The target was a putative phage-related protein.

Target sequence: MSEPIKLQAGDSITWSREAPGYPAEDGWSLHYALRGPAPIDLSTTGDGTVYKVSVSAADSAKWSAGDYVFSCFVVKGEDRQTLGTGRLTILPDLAATNPVDARSHAKRMLDAIEATLEKRATRDQQSYEIEGRRLDRIPIPELLKLRDRYRREHQRELEQAGLRPRRQSFIRVSLS

Starting minibinder sequence: SEEIYRQEMRVIGMYEAIQQARAEYEAAKGKGSPVTEEELDEMWDVLEDLLQKLMELHEAADQ

A model of the two together, with the target as the first chain:
């Protein structure tokens, strides 16, 4: 009865979630906040403590494919209670194509890696309060090696695009 | 390789999702926002998992 781990964009999608202690007849409503390539907010219809998500094929066809994190929560007036979080993947429609912009790709990778390094430095300062939430999986030296790989790729992108006018020699013009 | 490129796109996508979700959280001051600190922390964990997989793909390709 848990949330699906994969959804197909363009399908009719349904699932149910139980929220013990939060019956719909008492005024509760259950919601999902999906966050990934584009935000998706889902409402439900409740019957007792069971809440059903229903999304039409037309609506799900508009979803951006990719990795999402979701939060499941109930609301009644000003009262809100998070029931849990999770991960899911939205698969692309069969006709989806991925345009390629090689000029920005390595820079976007570099930005993600550098932000991860920065997050690690901040997290190390606060590790006393969040013991055991998650052990670091990637050693810092390995992250630095990955960063250096994409720094080199970014430099190659800049050179390929002609955005780095450096040691361009003067060209002697011949009479013709 | 194509597998590495697809993994790179997943990394980029999650990082950009984190930036958007963080902006949403900050705009709501953490109250009334669908996004919470716990959700943001989970997104960062997903990003680390995606980077770990990317490193494994590079190691395999380098062999």
């Amino acid at each position: 009865m848990s949330e699906p781990i994969k959804l197909q964009a363009g399908d009719s999608i349904t699932w149910s979630r139980e929220a013990p202690g939060y019956p719909a007849e008492d005024g509760w409503s259950l919601h999902y906040a999906l966050r990934g390539p584009a935000p998706i907010d889902l409402s439900t219809t409740g019957d007792g403590t069971v809440y059903k998500v229903s999304v039409s094929a037309a609506d799900s066809a508009k979803w951006s494919a990719g990795d999402y994190v979701f939060s499941c929560f109930v609301v009644k007036g000003e009262d809100r209670q998070t029931l849990g979080t999770g991960r899911l993947t939205i698969l692309p429609d069969l006709a989806a194509t991925n345009p390629v912009d090689a000029r920005s790709h390595a820079k976007r990778m570099l930005d993600a890696i550098e932000a991860t390094l920065e997050k690690r430095a901040t997290r190390d300062q606060q590790s006393y309060e969040i013991e055991g939430r998650r052990l670091d999986r990637i050693p810092i030296p390995e992250l630095l090696k990955l960063r250096d790989r994409y720094r080199r790729e970014h430099q190659r992108e800049l050179e390929q695009a002609g955005l780095r006018p450096r040691r361009q020699s003067f060209i002697r013009v011949s009479l013709s | 390789s194509e597998e590495i490129y697809r993994q790179e796109m997943r990394v980029i996508g999650m990082y950009e999702a984190i930036q958007q979700a963080r902006a949403e959280y900050e705009a709501a001051k953490g109250k009334g926002s669908p996004v919470t600190e716990e959700e943001l922390d989970e997104m960062w964990d997903v990003l680390e998992d995606l980077l770990q997989k990317l490193m494994e793909l590079h190691e395999a390709a380098d062999q």

Every structure and binding outcome described here came from prediction, and none was measured.

## Round 1: positions 8 and 11

Changing E to N at position 8 and V to T at position 11 made predicted affinity fall sharply, and the starting sequence remained the working design. In the binder's first helix, E8 had hydrogen-bonded to target H105 and Y150, and both E8 and V11 had rested against target M109. The variant could not be placed reliably. Shorter reach at position 8 or added polarity at position 11 could have been responsible.

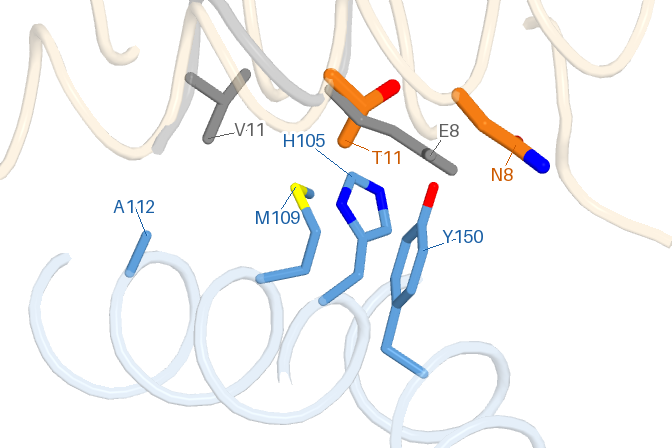
E to N at position 8 and V to T at position 11, overlaid on the earlier pose, with old side chains gray, new ones orange and target H105, M109 and Y150 blue. The close-ups each come from a single predicted structure, whose polar contacts are dashed; the description keeps to bonds found in a majority of the models.

## Round 2: positions 5 and 55

With Y to L at position 5 and M to I at position 55, the variant came out ahead in the prediction and became the working design. L5 only grazed target H105, against which Y5 had packed. In the second helix, I55 kept methionine's contacts with target I138, E142 and L146, while binder D45 gained a salt bridge to target R123. The less flexible isoleucine may have suited this largely hydrophobic patch, although neither change was tested alone.

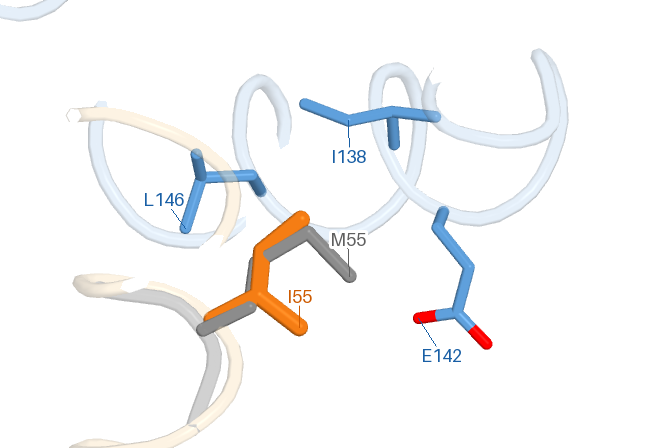
M to I at position 55, beside target I138, E142 and L146.

## Round 3: position 36

T to Y at position 36 was predicted to be harmful and was dropped. This loop threonine had lightly brushed target S71, R80 and T82, whereas tyrosine lay against R80 and hydrogen-bonded to it. However, binder A21 lost contact with target R35, suggesting that accommodating the ring disturbed packing elsewhere.

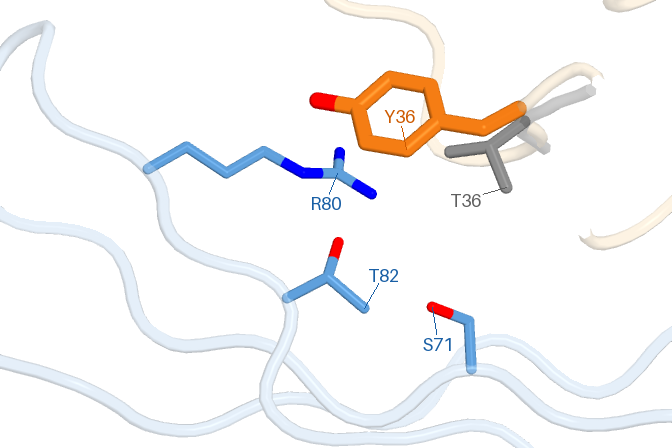
T to Y at position 36, with target S71, R80 and T82.

## Round 4: position 5

The change of L to M at position 5 was far inferior by the score and was discarded. Leucine had made only marginal contact with target H105, yet methionine left the complex without a dependable model. The contacts did not explain so large an effect.

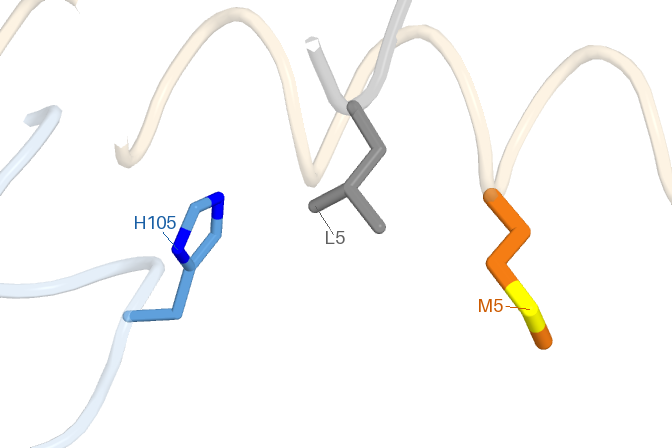
L to M at position 5, superimposed on the earlier pose near target H105.

## Round 5: positions 39 and 58

Together, E to K at position 39 and H to E at position 58 left predicted affinity about level, so the working design stood. K39 gave up glutamate's packing against target V69 and S71. Like histidine, E58 hydrogen-bonded to target Y150, and it engaged target R149 through a salt bridge. The binder also shifted, losing first-helix contacts with target D67 and G36. Gains and losses may have cancelled.

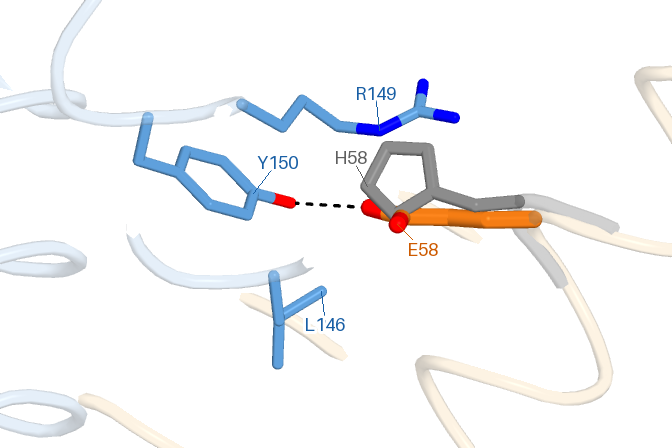
H to E at position 58, facing target L146, R149 and Y150.

## Round 6: positions 33 and 45

S to Y at position 33 and D to N at position 45 were predicted to be harmless as a pair, but were not adopted. The backbone hydrogen bond from binder S33 to target R80 gave way to a glancing contact. Position 45 exchanged a salt bridge with target R123 for a hydrogen bond to target R137, suggesting that its charge was dispensable.

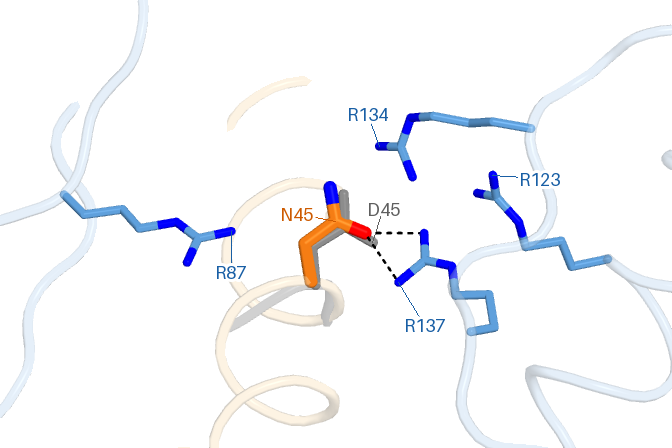
D to N at position 45, among target R87, R123, R134 and R137.

## Round 7: positions 8 and 12

The variant with E to D at position 8 and I to M at position 12 came out far behind in the prediction and was set aside. No trustworthy binding arrangement emerged. Aspartate kept the charge but, being one carbon shorter, may have failed to reach target H105 and Y150. Methionine could also have disrupted the fit that I12 had made against target H105, R108 and M109.

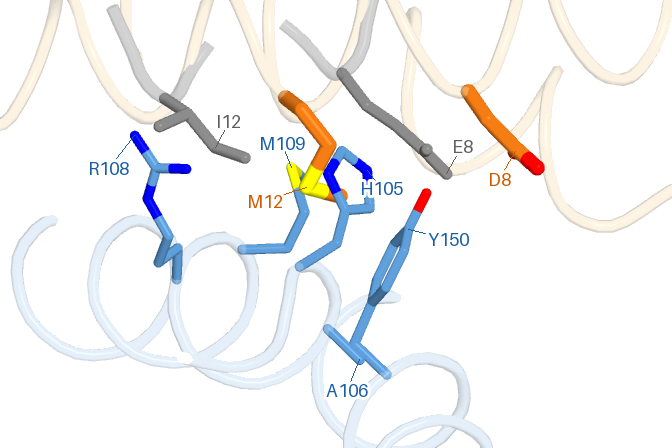
E to D at position 8 and I to M at position 12, overlaid on the earlier pose with target H105, R108, M109 and Y150.

## Round 8: positions 48 and 55

Predicted affinity hardly moved with E to D at position 48 and I to V at position 55, and neither was kept. D48 preserved the salt bridge to target R120 and the hydrogen bond to the backbone of target I138. The smaller V55 lost contact with I138 but still met target E142 and L146. Both sites apparently tolerated shortening when their chemistry was conserved.

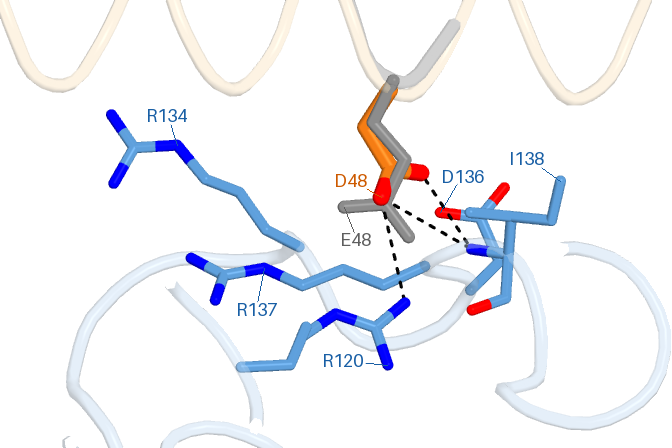
E to D at position 48, near target R120, R137 and I138.

## Round 9: position 58

H to L at position 58 was expected to hurt greatly and was rejected. Histidine had hydrogen-bonded to target R149 and Y150, which a leucine side chain cannot do, and the binder's placement became uncertain. Since glutamate had been tolerated in round 5, this site seemed to call for a polar partner.

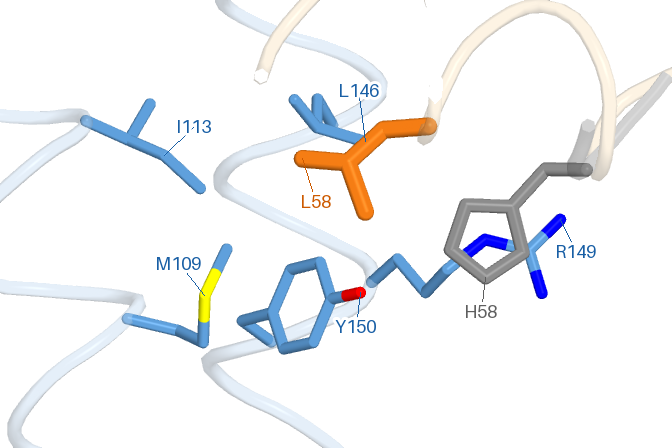
H to L at position 58, laid over the earlier pose beside target L146, R149 and Y150.

## Round 10: position 8

Predicted affinity fell steeply with E to P at position 8, which was not retained. The model offered no convincing complex. Proline could not reproduce glutamate's hydrogen bonds to target H105 and Y150 and, lacking a backbone amide hydrogen, may also have distorted the first helix.

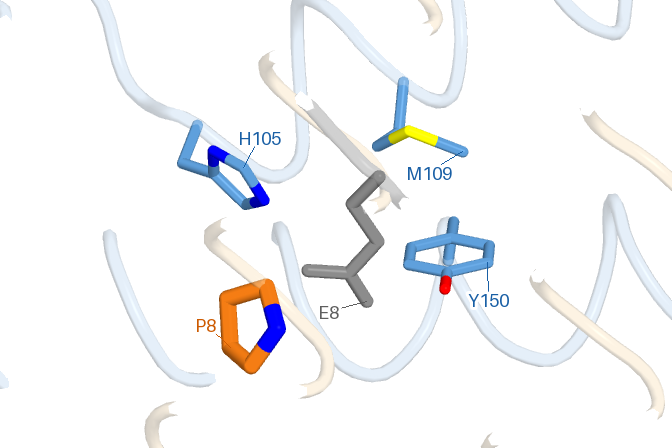
E to P at position 8, placed on the earlier pose with target H105, M109 and Y150.

## Round 11: positions 5 and 39

Combining L to Y at position 5 with E to F at position 39 proved superior by the score, and both entered the working design. The restored Y5 again packed against target H105. F39 kept glutamate's contacts with target V69 and S71 and extended them to R35 and F70, although a few contacts elsewhere lapsed. An aromatic ring plausibly covered these target strands better than a carboxylate, but its contribution could not be separated from that of Y5.

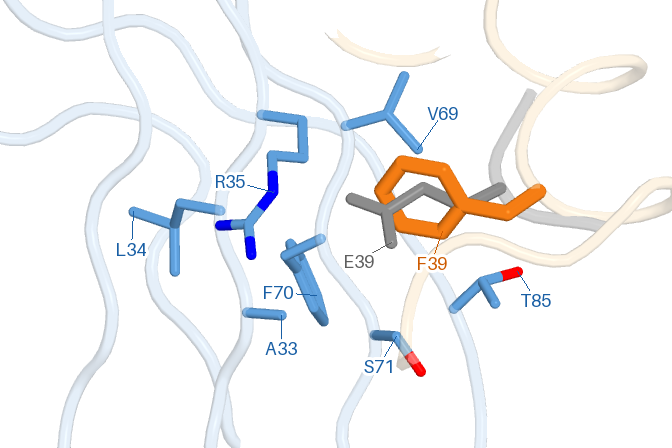
E to F at position 39, against target R35, V69, F70 and S71.

## Round 12: positions 15 and 24

Y to F at position 15 with E to V at position 24 put the variant far behind in the prediction, leaving the working design unchanged. F15 retained tyrosine's packing against target D111, A112 and A115, whereas V24 lost the salt bridge to target R35 and found no lasting partner. That broken charge pair was the likelier cause, though a role for the tyrosine hydroxyl could not be excluded.

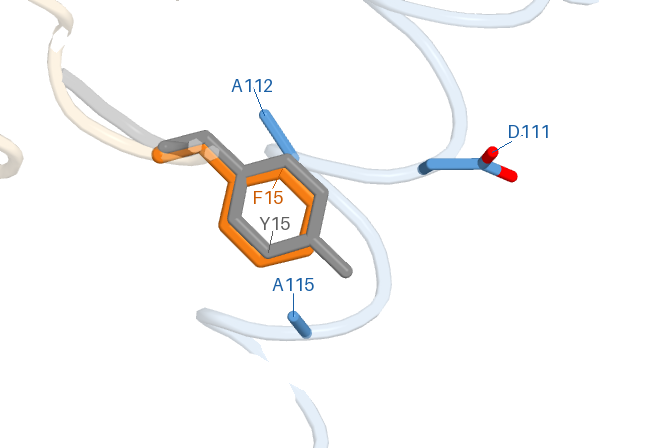
Y to F at position 15, alongside target D111, A112 and A115.

## Round 13: position 17

A to G at position 17 was predicted to be helpful and was carried forward. Alanine had sat against G36 in a target loop, which glycine scarcely reached. Glycine usually destabilizes helices, and the contacts gave no clear reason for the gain. Removing the methyl group may have relieved crowding.

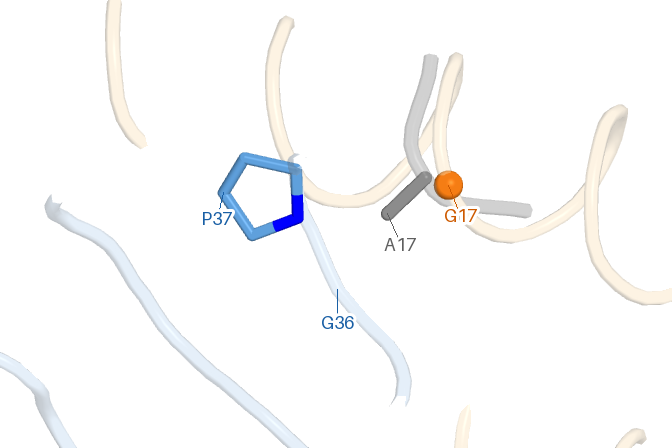
A to G at position 17, opposite target G36 and P37.

## Round 14: positions 32 and 47

G to Q at position 32 and L to Y at position 47 roughly tied with the working design in the prediction and were left out. Q32 replaced a backbone hydrogen bond to target R80 with packing. Where leucine had just skimmed target T116, Y47 hydrogen-bonded to it and to the backbone of target A112. Binder W44 and E48, however, lost their respective contacts with target A115 and I138, perhaps offsetting the new bonds.

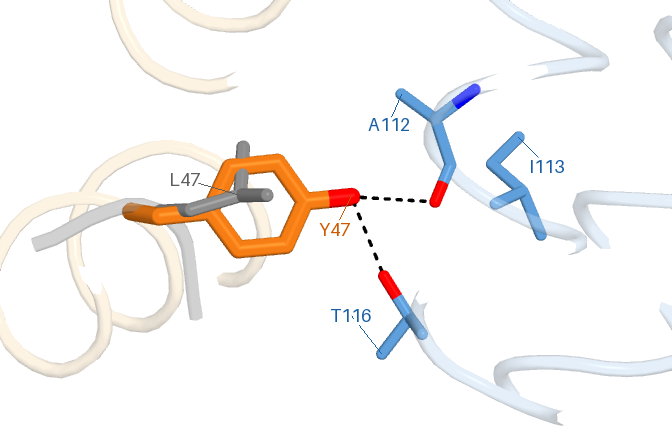
L to Y at position 47, with target A112, I113 and T116.

## Round 15: positions 11 and 20

V to M at position 11 with Q to L at position 20 was expected neither to help nor to hurt, and the working design was retained. M11 leaned on target M109 as valine had, while position 20 remained at the fringe, near target P37. Position 11 thus appeared to have room for a longer hydrophobic side chain.

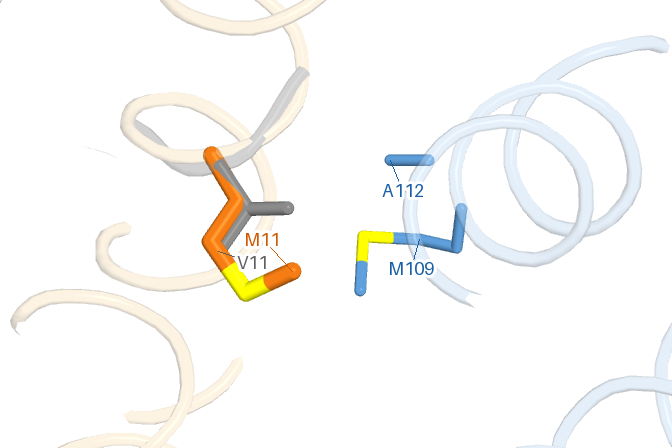
V to M at position 11, next to target M109 and A112.

## Round 16: positions 11 and 39

With V to P at position 11 and F to E at position 39, predicted affinity fell heavily, and both changes were discarded. V11 had contacted target M109 and F39 had covered the strands around target V69, but the variant had no reliable docked position. Because earlier working designs had accommodated E39, proline within the first helix was probably the greater liability.

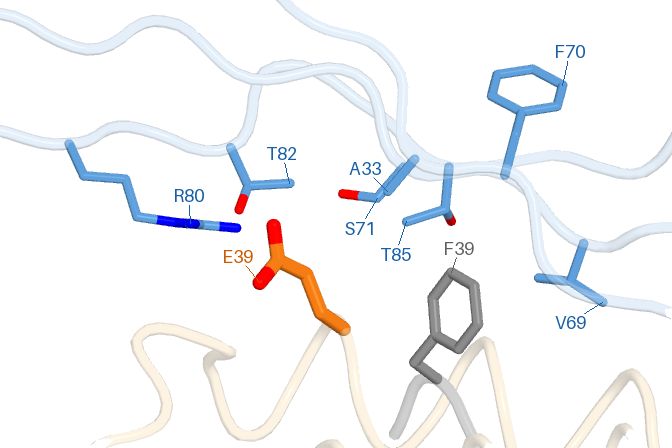
F to E at position 39, overlaid on the earlier pose near target V69, F70 and S71.

## What the predictions favored

The working design from round 13 was the best overall and came out far ahead of the start in the prediction, with a confidently modelled interface. It carried A to G at position 17, E to F at position 39 and M to I at position 55.

Final sequence: SEEIYRQEMRVIGMYEGIQQARAEYEAAKGKGSPVTEEFLDEMWDVLEDLLQKLIELHEAADQ

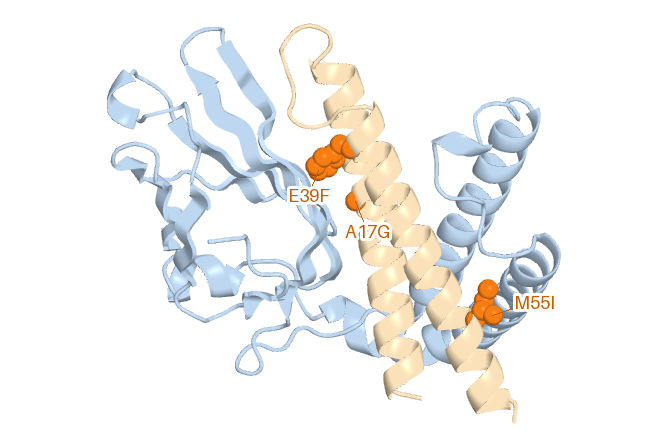
The final complex, with the target pale blue, the binder pale orange and side chains differing from the start as orange spheres.

Against the target's helices, the predictions favored hydrogen-bonding residues flanked by hydrophobic packing. On the binder, this meant glutamate at position 8, histidine or possibly glutamate at 58, and nonpolar side chains at 11, 12 and 55. Against the target's strands and adjoining loop, they favored an acid at binder position 24 facing target R35, phenylalanine at 39 and glycine at 17. Of the retained changes, only the glycine was tested alone.

The predictions argued against proline in the first helix, methionine at position 5, leucine at 58 and tyrosine at 36. Paired changes also cautioned against shortening binder E8 or removing the charge of binder E24. Additional hydrogen bonds brought no predicted benefit at positions 36 and 47, where they came with the loss of existing packing.